Engineer: The target is a bacterial DUF2750 domain-containing protein: MSKTVKTFAEAAGMTPEARYDYLVEQIKQHKVLWTLQDQDGCVMLTTEDEDCIPMWPTEEAAESWAVDDWSECQTLAIPYDEWHERWVPGMEDDDLFVAVFPVQDDLGVVIPPYELDQRLLTKQSH

The starting nanobody, numbered sequentially along its chain, is: DVQLVESGGGLVQAGGSLRLSCAASGFTFSIFYMYWGRQAPGKGREWVSGIDWYSGATAYAKSVKGRFTISRDNAKNTLYLQMNNLKPEDTALYYCARGIPWRRGLDYWGQGTQVTVSS

Co-folded model of the target and the binder:
Amino acid sequence: MSKTVKTFAEAAGMTPEARYDYLVEQIKQHKVLWTLQDQDGCVMLTTEDEDCIPMWPTEEAAESWAVDDWSECQTLAIPYDEWHERWVPGMEDDDLFVAVFPVQDDLGVVIPPYELDQRLLTKQSH
Amino acid sequence: DVQLVESGGGLVQAGGSLRLSCAASGFTFSIFYMYWGRQAPGKGREWVSGIDWYSGATAYAKSVKGRFTISRDNAKNTLYLQMNNLKPEDTALYYCARGIPWRRGLDYWGQGTQVTVSS
Repeated sequence: MSKTVKTFAEAAGMTPEARYDYLVEQIKQHKVLWTLQDQDGCVMLTTEDEDCIPMWPTEEAAESWAVDDWSECQTLAIPYDEWHERWVPGMEDDDLFVAVFPVQDDLGVVIPPYELDQRLLTKQSH
Repeated sequence: DVQLVESGGGLVQAGGSLRLSCAASGFTFSIFYMYWGRQAPGKGREWVSGIDWYSGATAYAKSVKGRFTISRDNAKNTLYLQMNNLKPEDTALYYCARGIPWRRGLDYWGQGTQVTVSS
């Protein structure tokens, strides 16, 4: 039970690739993604040429990231079926990317929504 | 041909309650995030509450949390706002809106219904 849940602080010590693997594992288990929103919609983080929506495996992780300028944001649960049916095609149409489990100043792996969804549809060995 | 029509506003004494309704037509209501906002005279629009289409998860502005309850009835294409323990500072034009969370900004909102709370 507690062995499969990592805090935001524990995640900060992981590589971006390890956080990506962890996010995939958690979504497959719990069938929910977490992001942040304000009065205008989802939090959007900008790389040089791309806009990203951050995604976390738990509400606690999203809340822990939401400090300082983001402290007034609220968590948003995204059920996996909504992610698959609506978010993936909608974000692809708008050229939006996913920032996978950002921590502190580390944005994490940045990928197209379709790429994350492909991993979620793939059976895992073990 | 998208329409959002609010109703249920009126004059109420402080401490009282009102229930607002928003009748939606011209789109598939059940697949949109829905919001309530308000605008007091001479002020900008303020986000009040939102409700997810899929999970029914709700969110509230700090100023109304614990007093206001958002809900939706997808079979009736209707959004509701139950407002309890009303205060004079809740006086505003209340409007419903629809949105798509991964797009910044609300893409349509209604004309609103006036709520006036007397002290």

Analyst: All structures and binding outcomes here are computer predictions, not measurements.

Engineer: What do the binder mutations Tyr54→Ile in CDR2 and Arg104→Glu in CDR3 do?

Analyst: Predicted affinity is lower than for the starting design, and no reliable pose emerges. Tyr54 loses its modelled packing on target Pro79. Arg104 normally forms salt bridges with target Asp38 and Asp40 and hydrogen bonds to the adjoining Gly41 and Cys42 backbone, an acidic loop that probably repels glutamate.

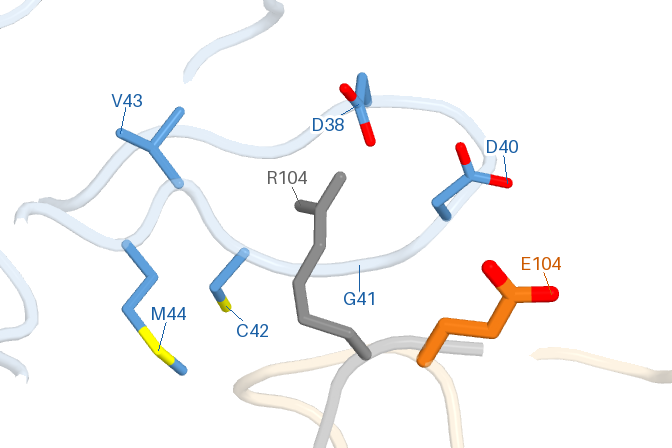
Arg104→Glu beside target Asp38, Asp40, Gly41 and Cys42, with the old side chain gray, the new one orange and target residues blue. Here and below, any dashes link polar atoms that lie close in one sampled model; the text goes by what most predictions agree on, which may be fewer bonds.

Engineer: What about Ser30→Asp in CDR1 with Ile100→Pro in CDR3?

Analyst: This variant underperforms in silico. Ser30 has no steady contact and Ile100 only grazes target Arg86, so contacts explain little. Proline might distort CDR3, but the new pose is uncertain.

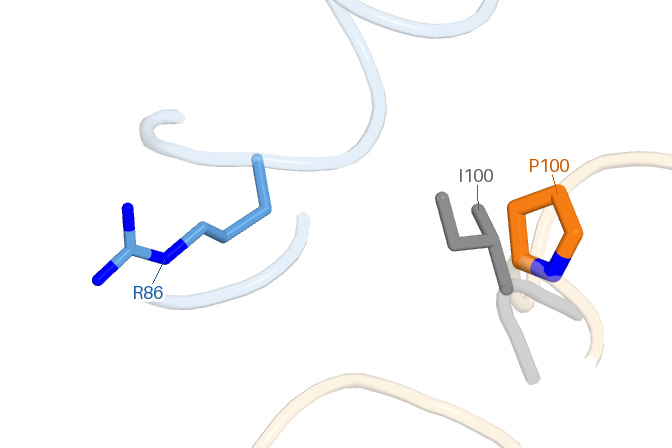
Ile100→Pro beside target Arg86.

Engineer: And Ile100→Tyr with Trp102→Phe, both in CDR3?

Analyst: The pair is predicted to impair binding. In the current lead, Trp102 lies against target Arg86, Trp87, Gly90, Met91 and Leu96. A smaller ring may fill that largely nonpolar patch less well, though the variant cannot be placed reliably.

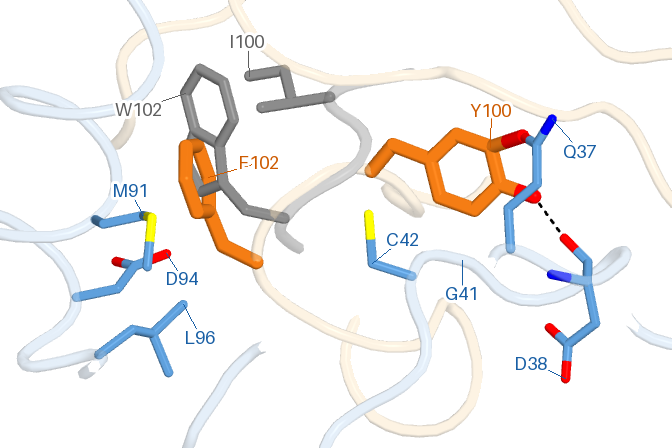
Trp102→Phe and Ile100→Tyr, with target Cys42, Met91, Asp94 and Leu96.

Engineer: How does Ile100→Glu fare with its neighbor Pro101→Trp?

Analyst: The calculation disfavors it and settles on no clear pose. Pro101 rests on target Trp87 and shares a backbone hydrogen bond with target Cys42. Its rigid ring may hold the loop in a shape that bulky tryptophan cannot keep.

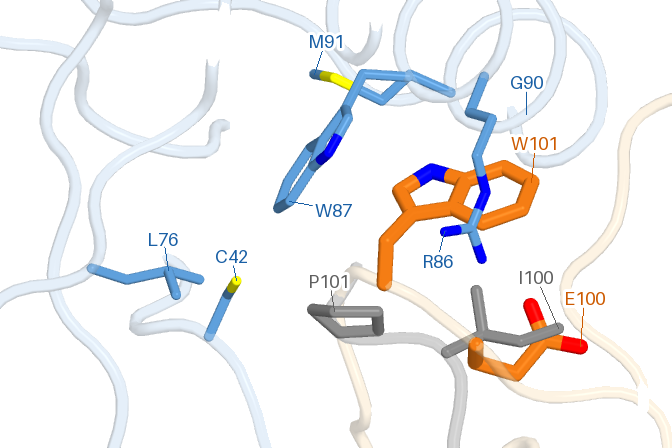
Pro101→Trp and Ile100→Glu near target Cys42, Arg86 and Trp87.

Engineer: Further along CDR3, what about Arg103→Phe and Gly105→Tyr?

Analyst: That variant is predicted to bind worse. Phenylalanine cannot replace Arg103's salt bridge to target Asp94, and tyrosine might disturb Gly105's backbone hydrogen bond with target Asp40. The new contacts are unresolved, and either mutation could be responsible.

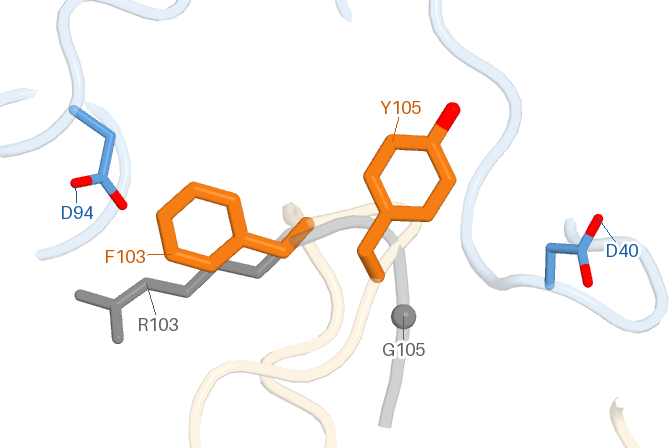
Arg103→Phe and Gly105→Tyr, with target Asp40 and Asp94.

Engineer: Suppose Tyr54→Asn accompanies Pro101→Tyr?

Analyst: Predicted affinity is lower, with no dependable pose. The mutations remove the rings resting on target Pro79 and Trp87, respectively. An aromatic at binder position 101 may again fit poorly, but its effect is not isolated.

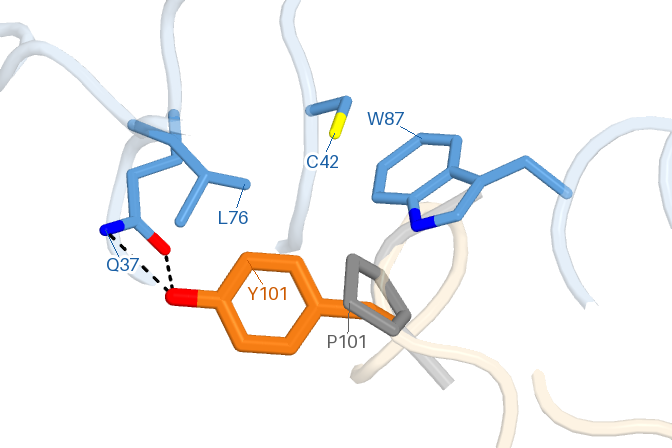
Pro101→Tyr among target Gln37, Cys42, Leu76 and Trp87.

Engineer: What happens with Ile100→Asp and Trp102→Glu?

Analyst: They underperform in silico, leaving the binder's placement unclear. Ile100 makes little contact, but replacing Trp102 trades broad packing around target Trp87 and Met91 for a charge that is probably costly to bury near target Asp94.

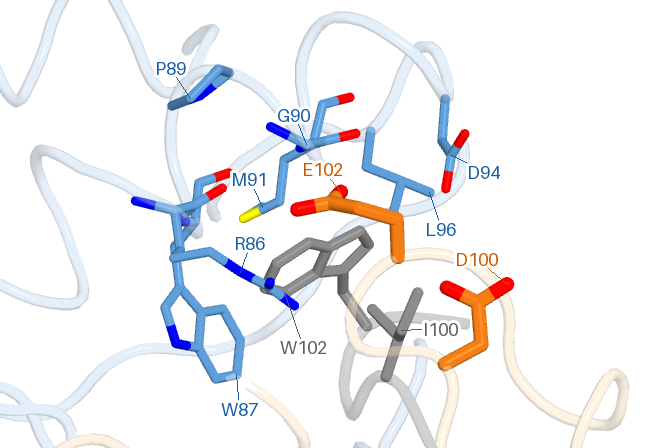
Trp102→Glu and Ile100→Asp laid onto the current lead's pose, with target Arg86, Trp87, Met91 and Asp94.

Engineer: And Ser55→Ile in CDR2 with Ile100→Tyr?

Analyst: This combination is disfavored by the calculation. Ser55 only brushes target Pro79, as Ile100 does target Arg86. With no trustworthy new pose, these light contacts leave the result unexplained.

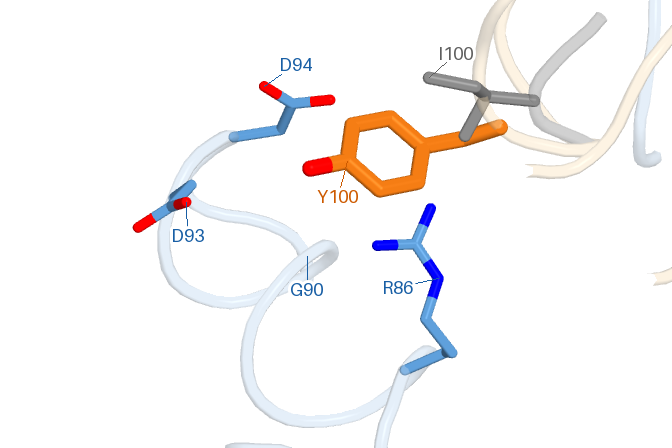
Ile100→Tyr near target Arg86, Gly90, Asp93 and Asp94.

Engineer: What about Gly105→Lys and Leu106→Pro in CDR3?

Analyst: Predicted affinity is about the same, so the starting design remains the current lead. Gly105's backbone hydrogen bond to target Asp40 gives way to a glancing contact, and neither residue at 106 makes steady contact. Binder Trp102 gains a hydrogen bond to target Asp94, which may compensate.

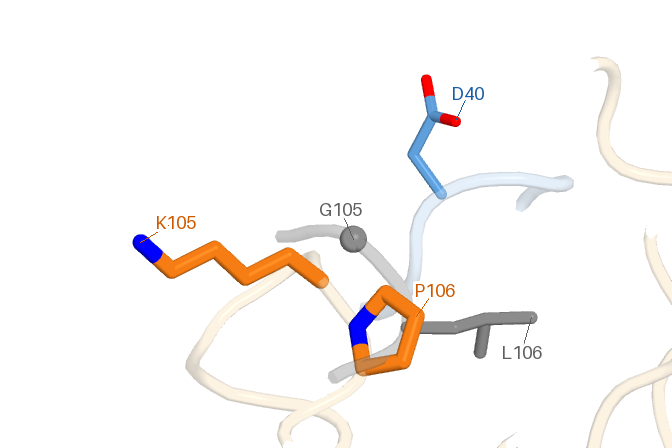
Gly105→Lys and Leu106→Pro beside target Asp40.

Engineer: How about Trp53→Tyr in CDR2 with Trp102→Gln?

Analyst: These are predicted to impair binding, and the pose is uncertain. Trp53 packs against target Glu82 and Arg86 and hydrogen-bonds to that glutamate. Tyrosine offers less surface there, while polar glutamine probably cannot match Trp102's packing around target Met91.

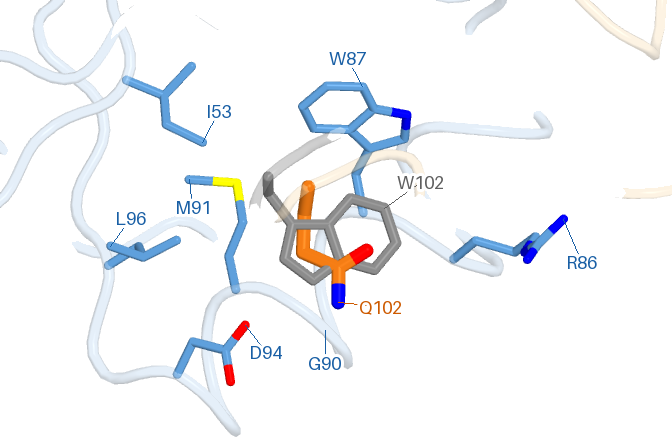
Trp102→Gln among target Trp87, Gly90, Met91 and Leu96.

Engineer: What do Tyr54→His and Ile100→His give?

Analyst: Lower predicted affinity, without a well-defined complex. The original residues lean on target Pro79 and skim target Arg86, respectively, but those contacts offer no clear explanation.

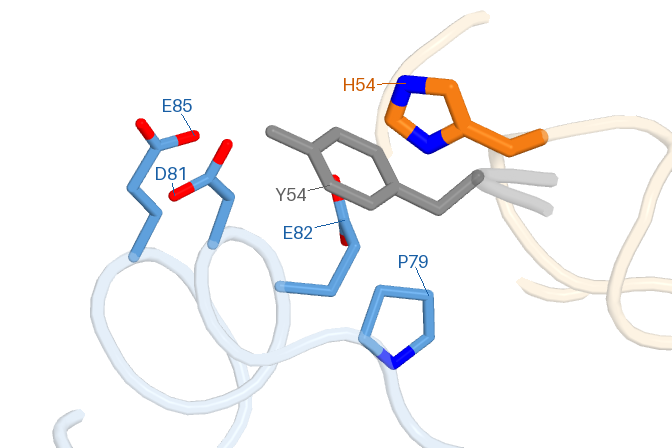
Tyr54→His near target Pro79, Asp81, Glu82 and Glu85.

Engineer: Within CDR2, what about Asp52→Leu with Tyr54→Gly?

Analyst: This variant outperforms the starting design in silico and becomes the current lead. Asp52 sits near the like charge of target Glu82, whereas Leu52 packs against target Leu76. Gly54 gives up the packing on target Pro79 and just grazes Glu82. Relief of repulsion is plausible, though neither mutation is isolated.

Hydrogen bonds also form from binder Tyr33, the Ser55 backbone and Trp102 to target Gln37, Glu82 and Asp94, respectively. Tyr33 loses its packing on target Leu76 and its bond to Glu82, and binder Ile31 loses its backbone bond to target Arg86.

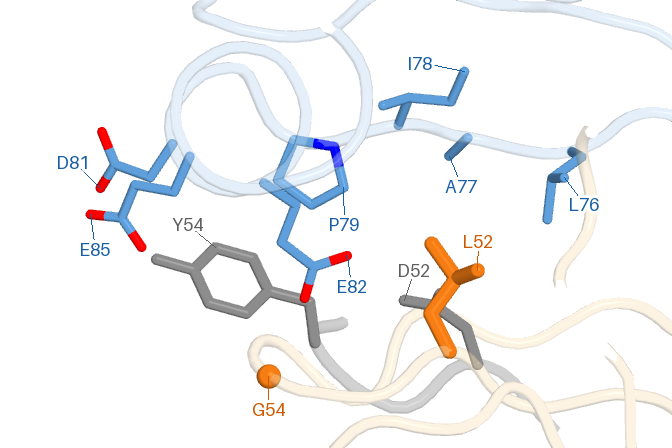
Asp52→Leu and Tyr54→Gly, with target Leu76, Pro79 and Glu82.

Engineer: From there, what do Gly54→Arg and Pro101→Phe do?

Analyst: Predicted affinity is far lower, and no convincing pose remains. Arginine adds bulk near target Glu82, while phenylalanine may disrupt the fit of Pro101 against target Cys42 and Trp87.

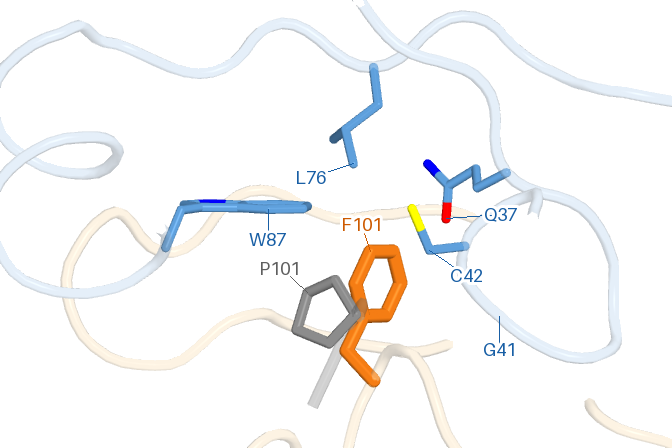
Pro101→Phe among target Gln37, Cys42, Leu76 and Trp87.

Engineer: And Ser30→Asp with Leu52→Ser?

Analyst: The pair is predicted to improve binding, and both mutations carry forward. Position 30, previously without steady contact, gains a backbone hydrogen bond to target Arg86. Ser52 lightly touches target Glu82, while binder Tyr33 takes over the packing on target Leu76 and drops its bond to target Gln37. Binder Ile31 and Ser55 lose their packing on target Arg86 and Pro79, respectively. The new bond may help, but Ser30→Asp also appears in the disfavored Ile100→Pro variant, so it guarantees no gain.

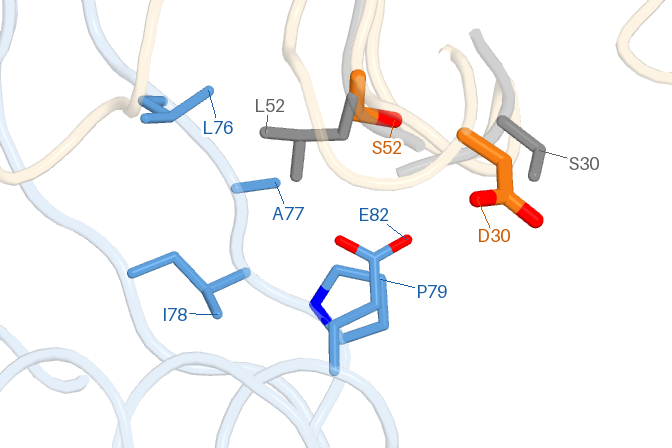
Leu52→Ser and Ser30→Asp, with target Leu76, Pro79 and Glu82.

Engineer: What about Ile31→Glu in CDR1 with Gly54→Ser?

Analyst: The calculation strongly favors this variant, making it the current lead. Ser54 hydrogen-bonds to target Glu82, which glycine only brushes, while Glu31, like isoleucine, hardly meets target Arg86. A small hydroxyl donor suits a carboxylate and may explain the gain, although longer-range attraction between Glu31 and that arginine could contribute.

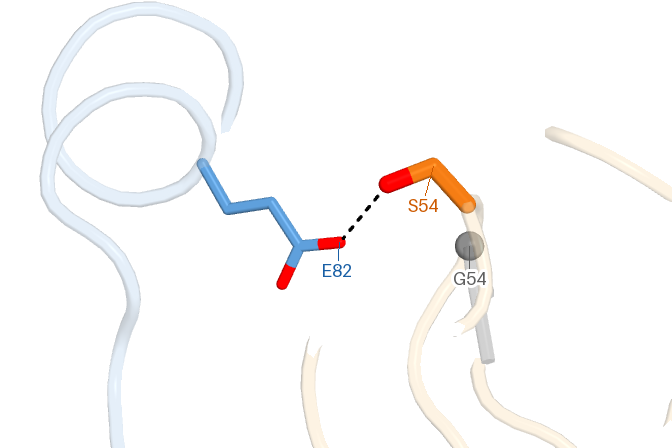
Gly54→Ser beside target Glu82.

Engineer: How do Pro101→Arg and Leu106→Tyr compare?

Analyst: They underperform the current lead in silico by a wide margin, with no reliable placement. Leu106 only skims target Gln39, so losing proline's fit against target Cys42 and Trp87 seems the likelier cause.

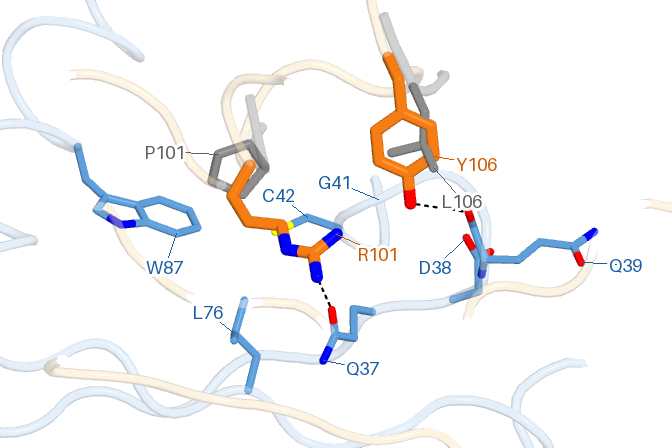
Pro101→Arg and Leu106→Tyr near target Gln39, Cys42 and Trp87.

Engineer: And Ser52→Thr with Arg103→His?

Analyst: This variant is predicted to bind far worse. Thr52 keeps the hydrogen bond that Ser52 now makes to target Glu82, and binder Tyr33 gains one to target Trp87. However, Arg103's salt bridge with target Asp94 becomes a hydrogen bond from the mostly neutral histidine. That suggests the charge matters, though threonine's extra methyl could also carry a cost.

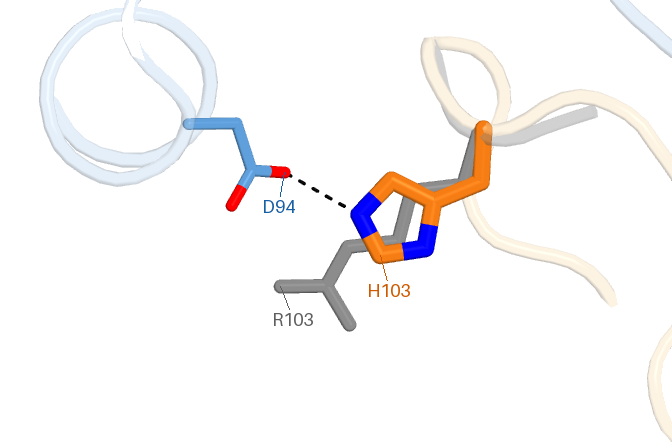
Arg103→His beside target Asp94.

Engineer: Which design ranks highest overall?

Analyst: The one carrying Ser30→Asp, Ile31→Glu, Asp52→Ser and Tyr54→Ser, with a confidently modelled interface and far higher predicted affinity than the start: DVQLVESGGGLVQAGGSLRLSCAASGFTFDEFYMYWGRQAPGKGREWVSGISWSSGATAYAKSVKGRFTISRDNAKNTLYLQMNNLKPEDTALYYCARGIPWRRGLDYWGQGTQVTVSS

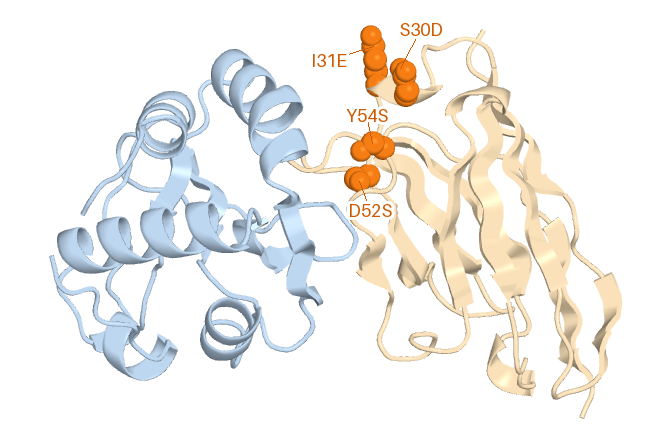
The whole final complex, with the target pale blue, the binder pale orange and side chains that differ from the start as orange spheres.

Engineer: So what does this target want from a binder?

Analyst: In CDR3, the predictions favor proline at 101 against target Cys42 and Trp87, and tryptophan at 102 on the patch around target Met91. They favor arginines at 103 and 104, the first facing target Asp94 and the second Asp38 and Asp40. Binder Gly105 adds a backbone bond but appears more replaceable.

In CDR2, they favor small hydroxyl side chains at 52 and 54, both bonding to target Glu82, with Trp53 between them packing against the same helix. Binder Asp30 bonds through its backbone to target Arg86, binder Ala57 meets target Pro79, and framework Trp47 covers target Gln39 and Gln74.

They disfavor acidic side chains facing the target's carboxylates, bulky replacements for Pro101, smaller residues at 102 and loss of either arginine. Because the mutations come in pairs, each single-position preference remains an inference.